# Designing a minibinder for a LuxR family regulator

The target is a LuxR family transcriptional regulator from Brevundimonas.

Target sequence: MDVGSQRFALSPRELECLIWVTRGKSSGDIGGILGLSPRTVDSYLEKVCSKLRVRTRIEAVAVAVRAGVIEPD

Starting binder: EEKDDEDLLKVLSQLIGLIKFALNLIDAGISKKETIKIGRKEMDKLKEFYKGNKWFEQLVDDGMDDLVDVVRKRN

The predicted pose of the binder on its target:
């Protein structure tokens, strides 16, 4: 069971954006990769932060890595 | 792979610590402008510590952006 994804209720797109942040990509970079505007990427990352009950993308990455939801490589 | 996880968590913890440090400065009465200046100096030290690791250097830059954002949104 994928407890981490279900625990946080992250959508596939939200998780994808979060993974790219873990790899050091800016919202502009992620937008280029996914075919989305940077504003849309920021919106996804804001939802991630809300779901993880954190204020920042860096905190969101840390929570996700510690919970085993994201692997850096 | 396992090594990268430990190193990643370390740099993330350091970045979170600096963001919290900046919020503590605000709560102690330091201006937003001065707090951001202090935070940038600390982030530059951290970036130099990780010099040569472009991945972590970019994470430090992202952490500095987060620091500025939370400081500006304080109250």

All structures and binding effects here come from computation, not experiment.

## Round 1: Trp55 to Tyr

Changing Trp55 to Tyr, in the binder's third helix, comes out behind the starting baseline in the prediction. Trp55 hydrogen-bonds to the target's Thr22 backbone and rests against its Arg23 and Pro72. Tyrosine may not reproduce that fit, though the variant cannot be placed reliably enough to tell.

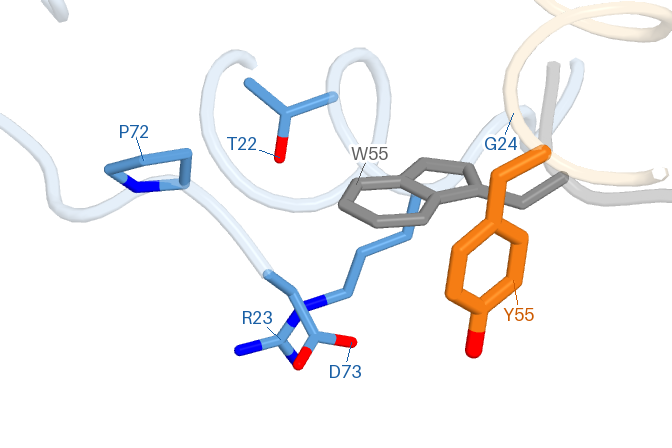
Trp55 to Tyr, with the old side chain gray, the new one orange, and target residues including Thr22, Arg23 and Pro72 blue. Here and below, any dashes link polar atoms that lie close in one sampled model; the discussion ignores those that don't recur across predictions.

## Round 2: Asp66 to Lys

With Asp66 to Lys, also in helix 3, the binder falls behind in the prediction. The aspartate contacts target Thr56, hydrogen-bonds to the backbone of Arg57 and Ile58, and forms a salt bridge with Arg57. Lysine cannot accept hydrogen bonds and would likely repel the arginine; no dependable binding geometry emerges.

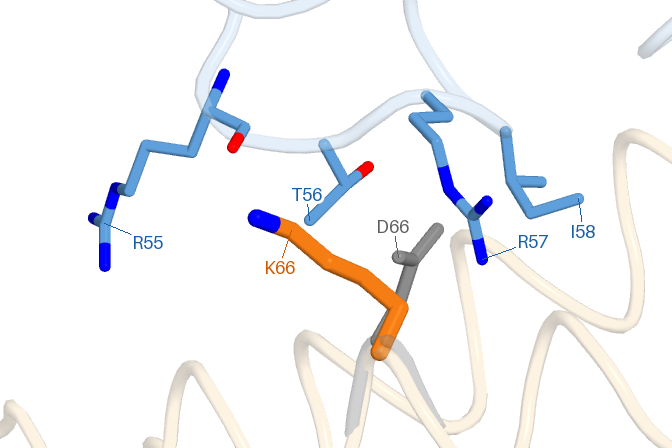
Asp66 to Lys, overlaid on the earlier pose beside target Thr56, Arg57 and Ile58.

## Round 3: Trp55 to Ala and Leu59 to Met

Together, the binder changes Trp55 to Ala and Leu59 to Met come out behind in the prediction. Alanine removes the ring and its hydrogen bond, while methionine replaces a helix 3 leucine lying against target Gly24. The variant's placement is uncertain, and neither change can be blamed alone.

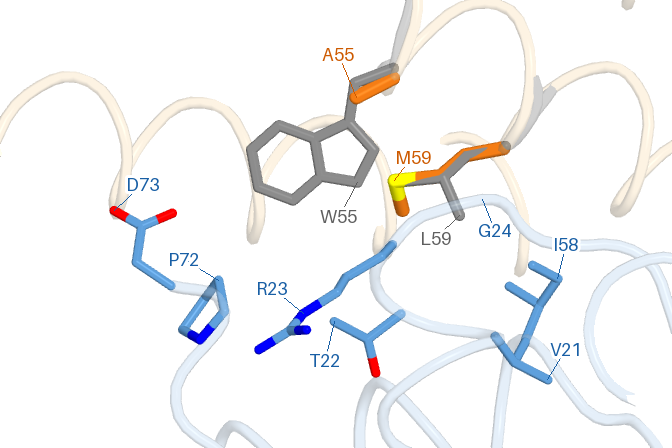
Trp55 to Ala and Leu59 to Met, overlaid on the earlier pose near target Thr22, Arg23, Gly24 and Pro72.

## Round 4: Asp5 to Lys

Asp5 to Lys, in the binder's first helix, comes out far ahead in the prediction and becomes the baseline. Aspartate contacts target Pro72; lysine keeps that contact and also reaches Val65, while binder Leu9 gains contact with target Arg66. Lysine's long hydrocarbon stem probably suits this nonpolar patch better than a short carboxylate.

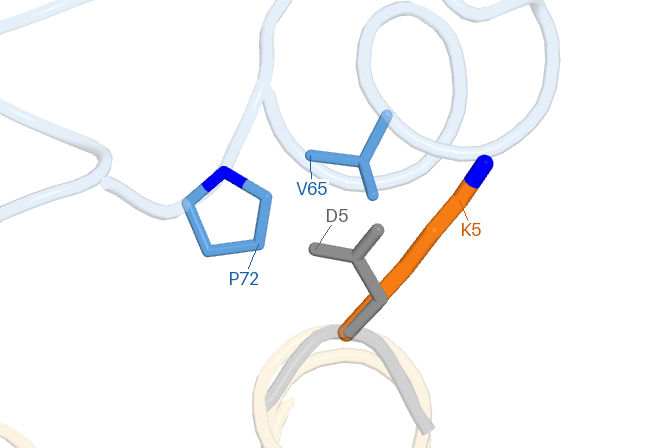
Asp5 to Lys, with target Val65 and Pro72.

## Round 5: Asp62 to Trp

The prediction puts Asp62 to Trp, in binder helix 3, behind the baseline. Aspartate only grazes the target, whereas tryptophan meets its Val21, Lys25, Ser26, Leu45, Arg57 and Ile58 and hydrogen-bonds to the Lys25 backbone. These contacts do not explain the setback: touching more surface need not improve a design.

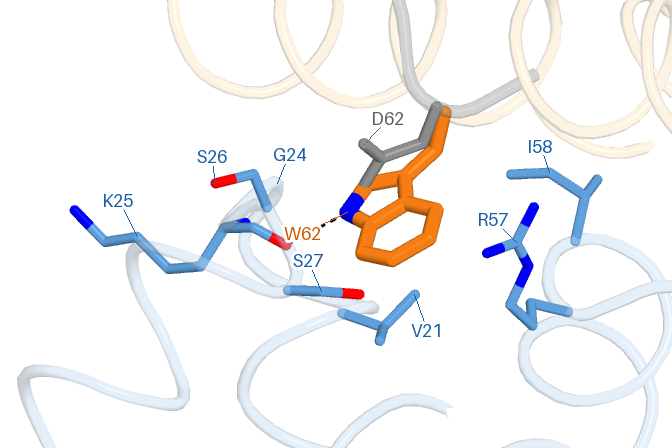
Asp62 to Trp, among target Val21, Lys25, Ser26, Arg57 and Ile58.

## Round 6: Trp55 to Val

Changing binder Trp55 to Val comes out ahead in the prediction and is carried forward. Valine stays against target Arg23 but gives up Pro72 and the Thr22 hydrogen bond, and binder Leu59 loses its contact with target Gly24. The ring is evidently dispensable here, although lost contacts cannot explain the gain.

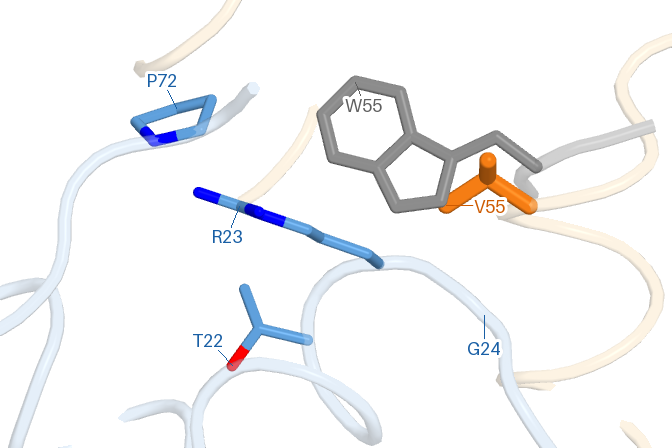
Trp55 to Val, with target Thr22, Arg23, Gly24 and Pro72.

## Round 7: Asp4 to Ala

Asp4 to Ala, in binder helix 1, comes out about level in the prediction, so Asp4 stays. Both residues lie against target Pro72, suggesting that this contact does not need the charge.

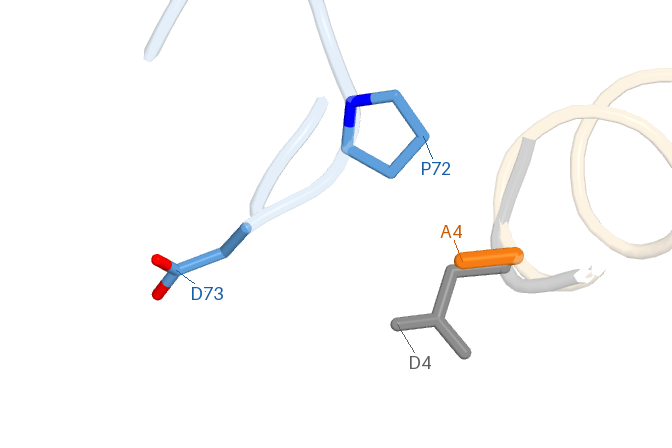
Asp4 to Ala, near target Pro72 and Asp73.

## Round 8: Leu46 to His

The prediction is roughly a tie for Leu46 to His, in binder helix 2, and the baseline stands. Neither side chain touches the target consistently, which probably explains the indifference.

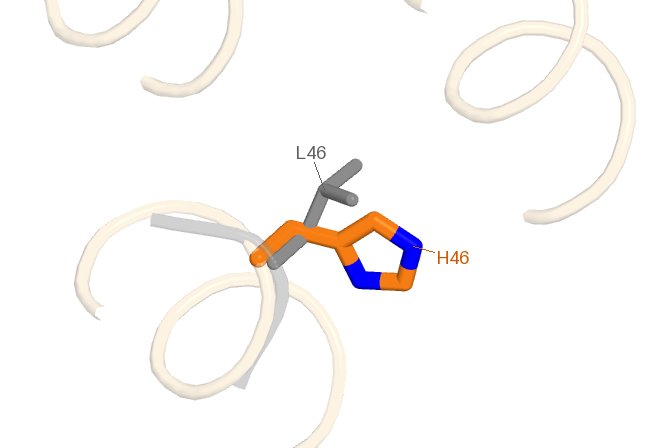
Leu46 to His, with no target residue near enough to show.

## Round 9: Val55 to Ala and Leu59 to Gln

Pairing Val55 to Ala with Leu59 to Gln leaves the binder far behind in the prediction. Alanine merely brushes target Arg23, where valine sits snugly. Glutamine hydrogen-bonds to the backbone of target Val21 and Thr22, residues that leucine only skims, but binder Leu8 loses target Val65. The new bonds may not repay the lost packing and the cost of shielding an amide from water; the two changes' effects cannot be separated.

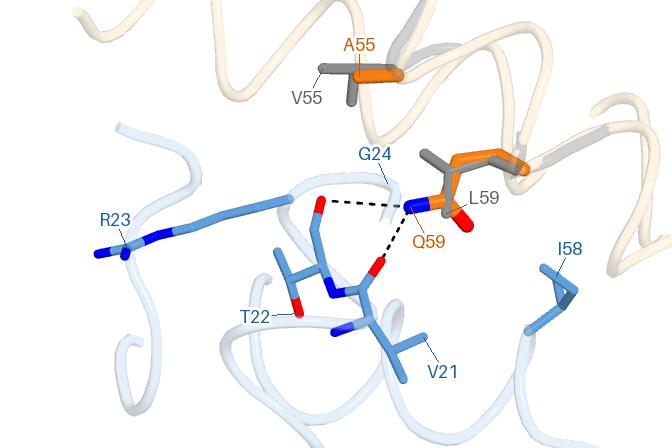
Val55 to Ala and Leu59 to Gln, with target Val21, Thr22, Arg23 and Gly24.

## Round 10: Asp66 to Thr

Binder Asp66 to Thr comes out far behind in the prediction. Aspartate rests on target Thr56 and bonds to the Arg57 and Ile58 backbone, while the threonine variant finds no convincing placement. Since lysine also loses, the carboxylate itself probably matters.

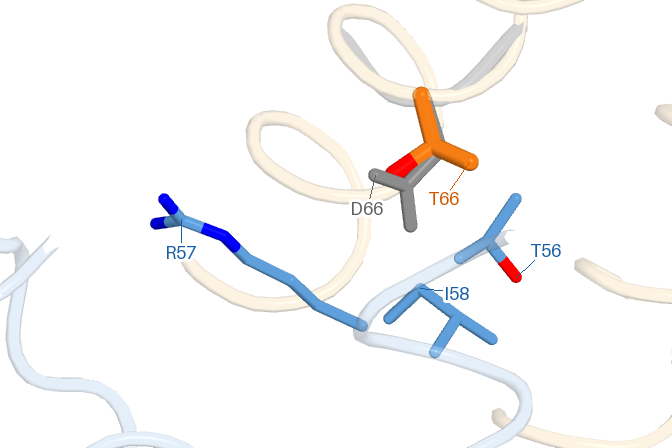
Asp66 to Thr, overlaid on the earlier pose beside target Thr56, Arg57 and Ile58.

## Round 11: Val55 to Leu

With Val55 to Leu, the binder drops far behind in the prediction. Both side chains contact target Arg23, so the contacts offer no explanation. Nor does size alone, since tryptophan outperforms the smaller tyrosine at this position.

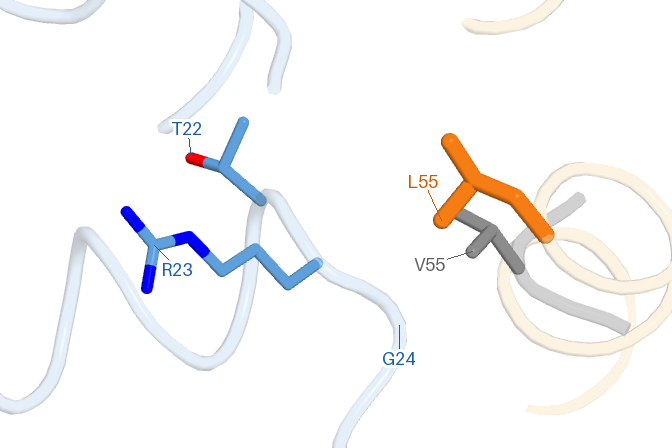
Val55 to Leu, with target Thr22, Arg23 and Gly24.

## Round 12: Leu8 to Lys and Leu15 to Tyr

Leu8 to Lys and Leu15 to Tyr, both in binder helix 1, together finish far behind in the prediction. In the baseline, Leu8 covers target Val65 and Pro72, and Leu15 meets target Ile58. The variant has no reliable bound arrangement. Added charge, added bulk or both could disrupt this nonpolar face.

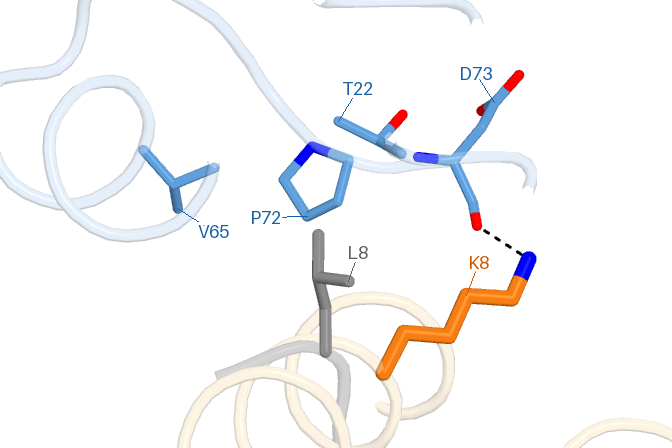
Leu8 to Lys, near target Thr22, Val65 and Pro72.

## Round 13: Leu12 to Phe and Gly63 to Val

The prediction places Leu12 to Phe with Gly63 to Val far behind. Binder Leu12, in helix 1, nestles among target Ile58, Val61 and Ala62, while Gly63, in helix 3, just grazes that isoleucine. Both changes add volume and may crowd the site, but the modelled complex is too uncertain to confirm this or implicate either one.

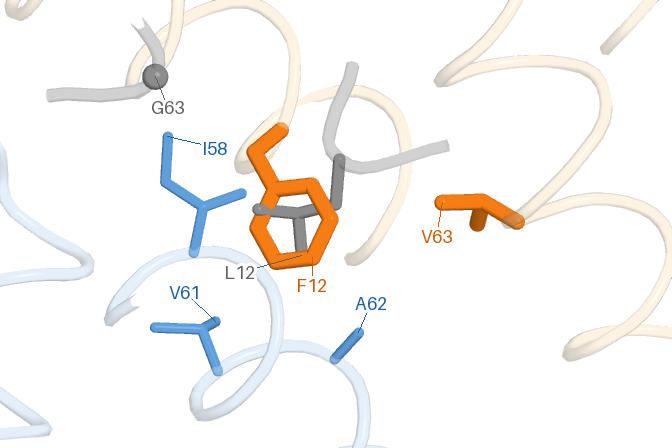
Leu12 to Phe and Gly63 to Val, with target Ile58, Val61 and Ala62.

## Round 14: Leu8 to Arg

Changing binder Leu8 to Arg comes out far behind in the prediction. With leucine gone from target Val65 and Pro72, the binder cannot be positioned confidently. This single change suggests that position 8 tolerates positive charge poorly, consistent with round 12.

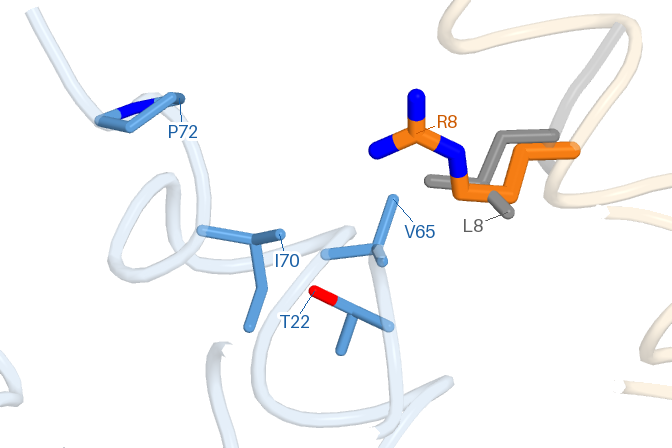
Leu8 to Arg, with target Thr22, Val65, Ile70 and Pro72.

## Round 15: Leu59 to Glu

Leu59 to Glu sends the binder far behind in the prediction. Leucine only lightly touches target Val21, Thr22 and Ile58, yet the glutamate variant yields no trustworthy complex. These largely nonpolar surroundings may penalize polar groups, which would also fit the glutamine in round 9.

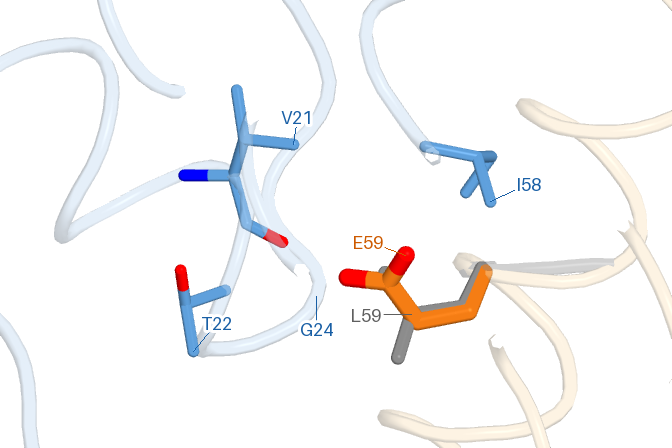
Leu59 to Glu, overlaid on the earlier pose near target Val21, Thr22 and Ile58.

## Round 16: Glu1 to Ser and Leu23 to Asp

Glu1 to Ser and Leu23 to Asp together come out ahead in the prediction, and both are kept. Binder position 1 makes no lasting target contact either way. In helix 1, Leu23 has none either, but Asp23 forms a salt bridge with target Arg55, which binder Val70 now also contacts. That charge pairing plausibly explains the gain, though neither change is tested alone.

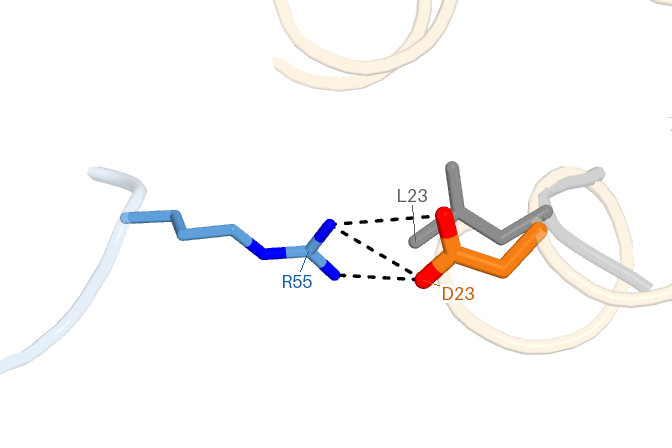
Leu23 to Asp, with target Arg55.

## The resulting design

The best design combines Glu1 to Ser, Asp5 to Lys, Leu23 to Asp and Trp55 to Val. It comes out far ahead of the start in the prediction, with a confidently modelled interface.

Final binder: SEKDKEDLLKVLSQLIGLIKFADNLIDAGISKKETIKIGRKEMDKLKEFYKGNKVFEQLVDDGMDDLVDVVRKRN

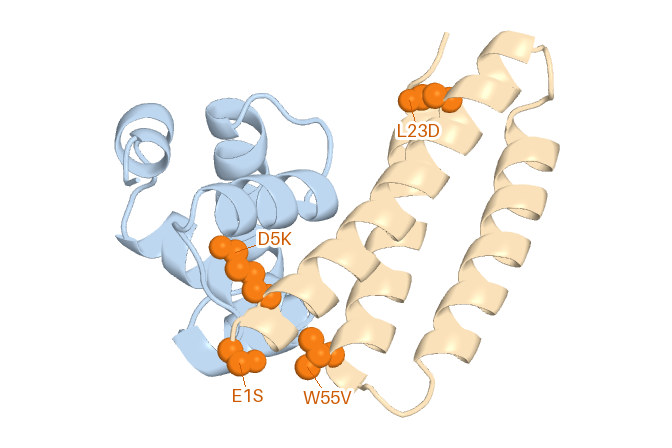
The final complex, with the target pale blue, the binder pale orange and side chains that differ from the start as orange spheres.

## What this target wants from a binder

The predictions favor a nonpolar face on helix 1, with binder Leu8, Leu9, Leu12, Leu15 and Ile16 covering the target around Ile58, Val61, Ala62, Val65 and Pro72. Lysine at binder position 5 extends that coverage, and aspartate at 23 probably helps by pairing with target Arg55. On helix 3, they favor aspartate at 66 to bond with the target's Arg57 and Ile58 backbone, valine at 55 against target Arg23, and leucine at 59.

They disfavor replacing binder Asp66, placing a positive charge at 8 or a negative one at 59, and using leucine or tyrosine at 55 or tryptophan at 62. Enlarging positions 12 and 63 together is also predicted to be costly.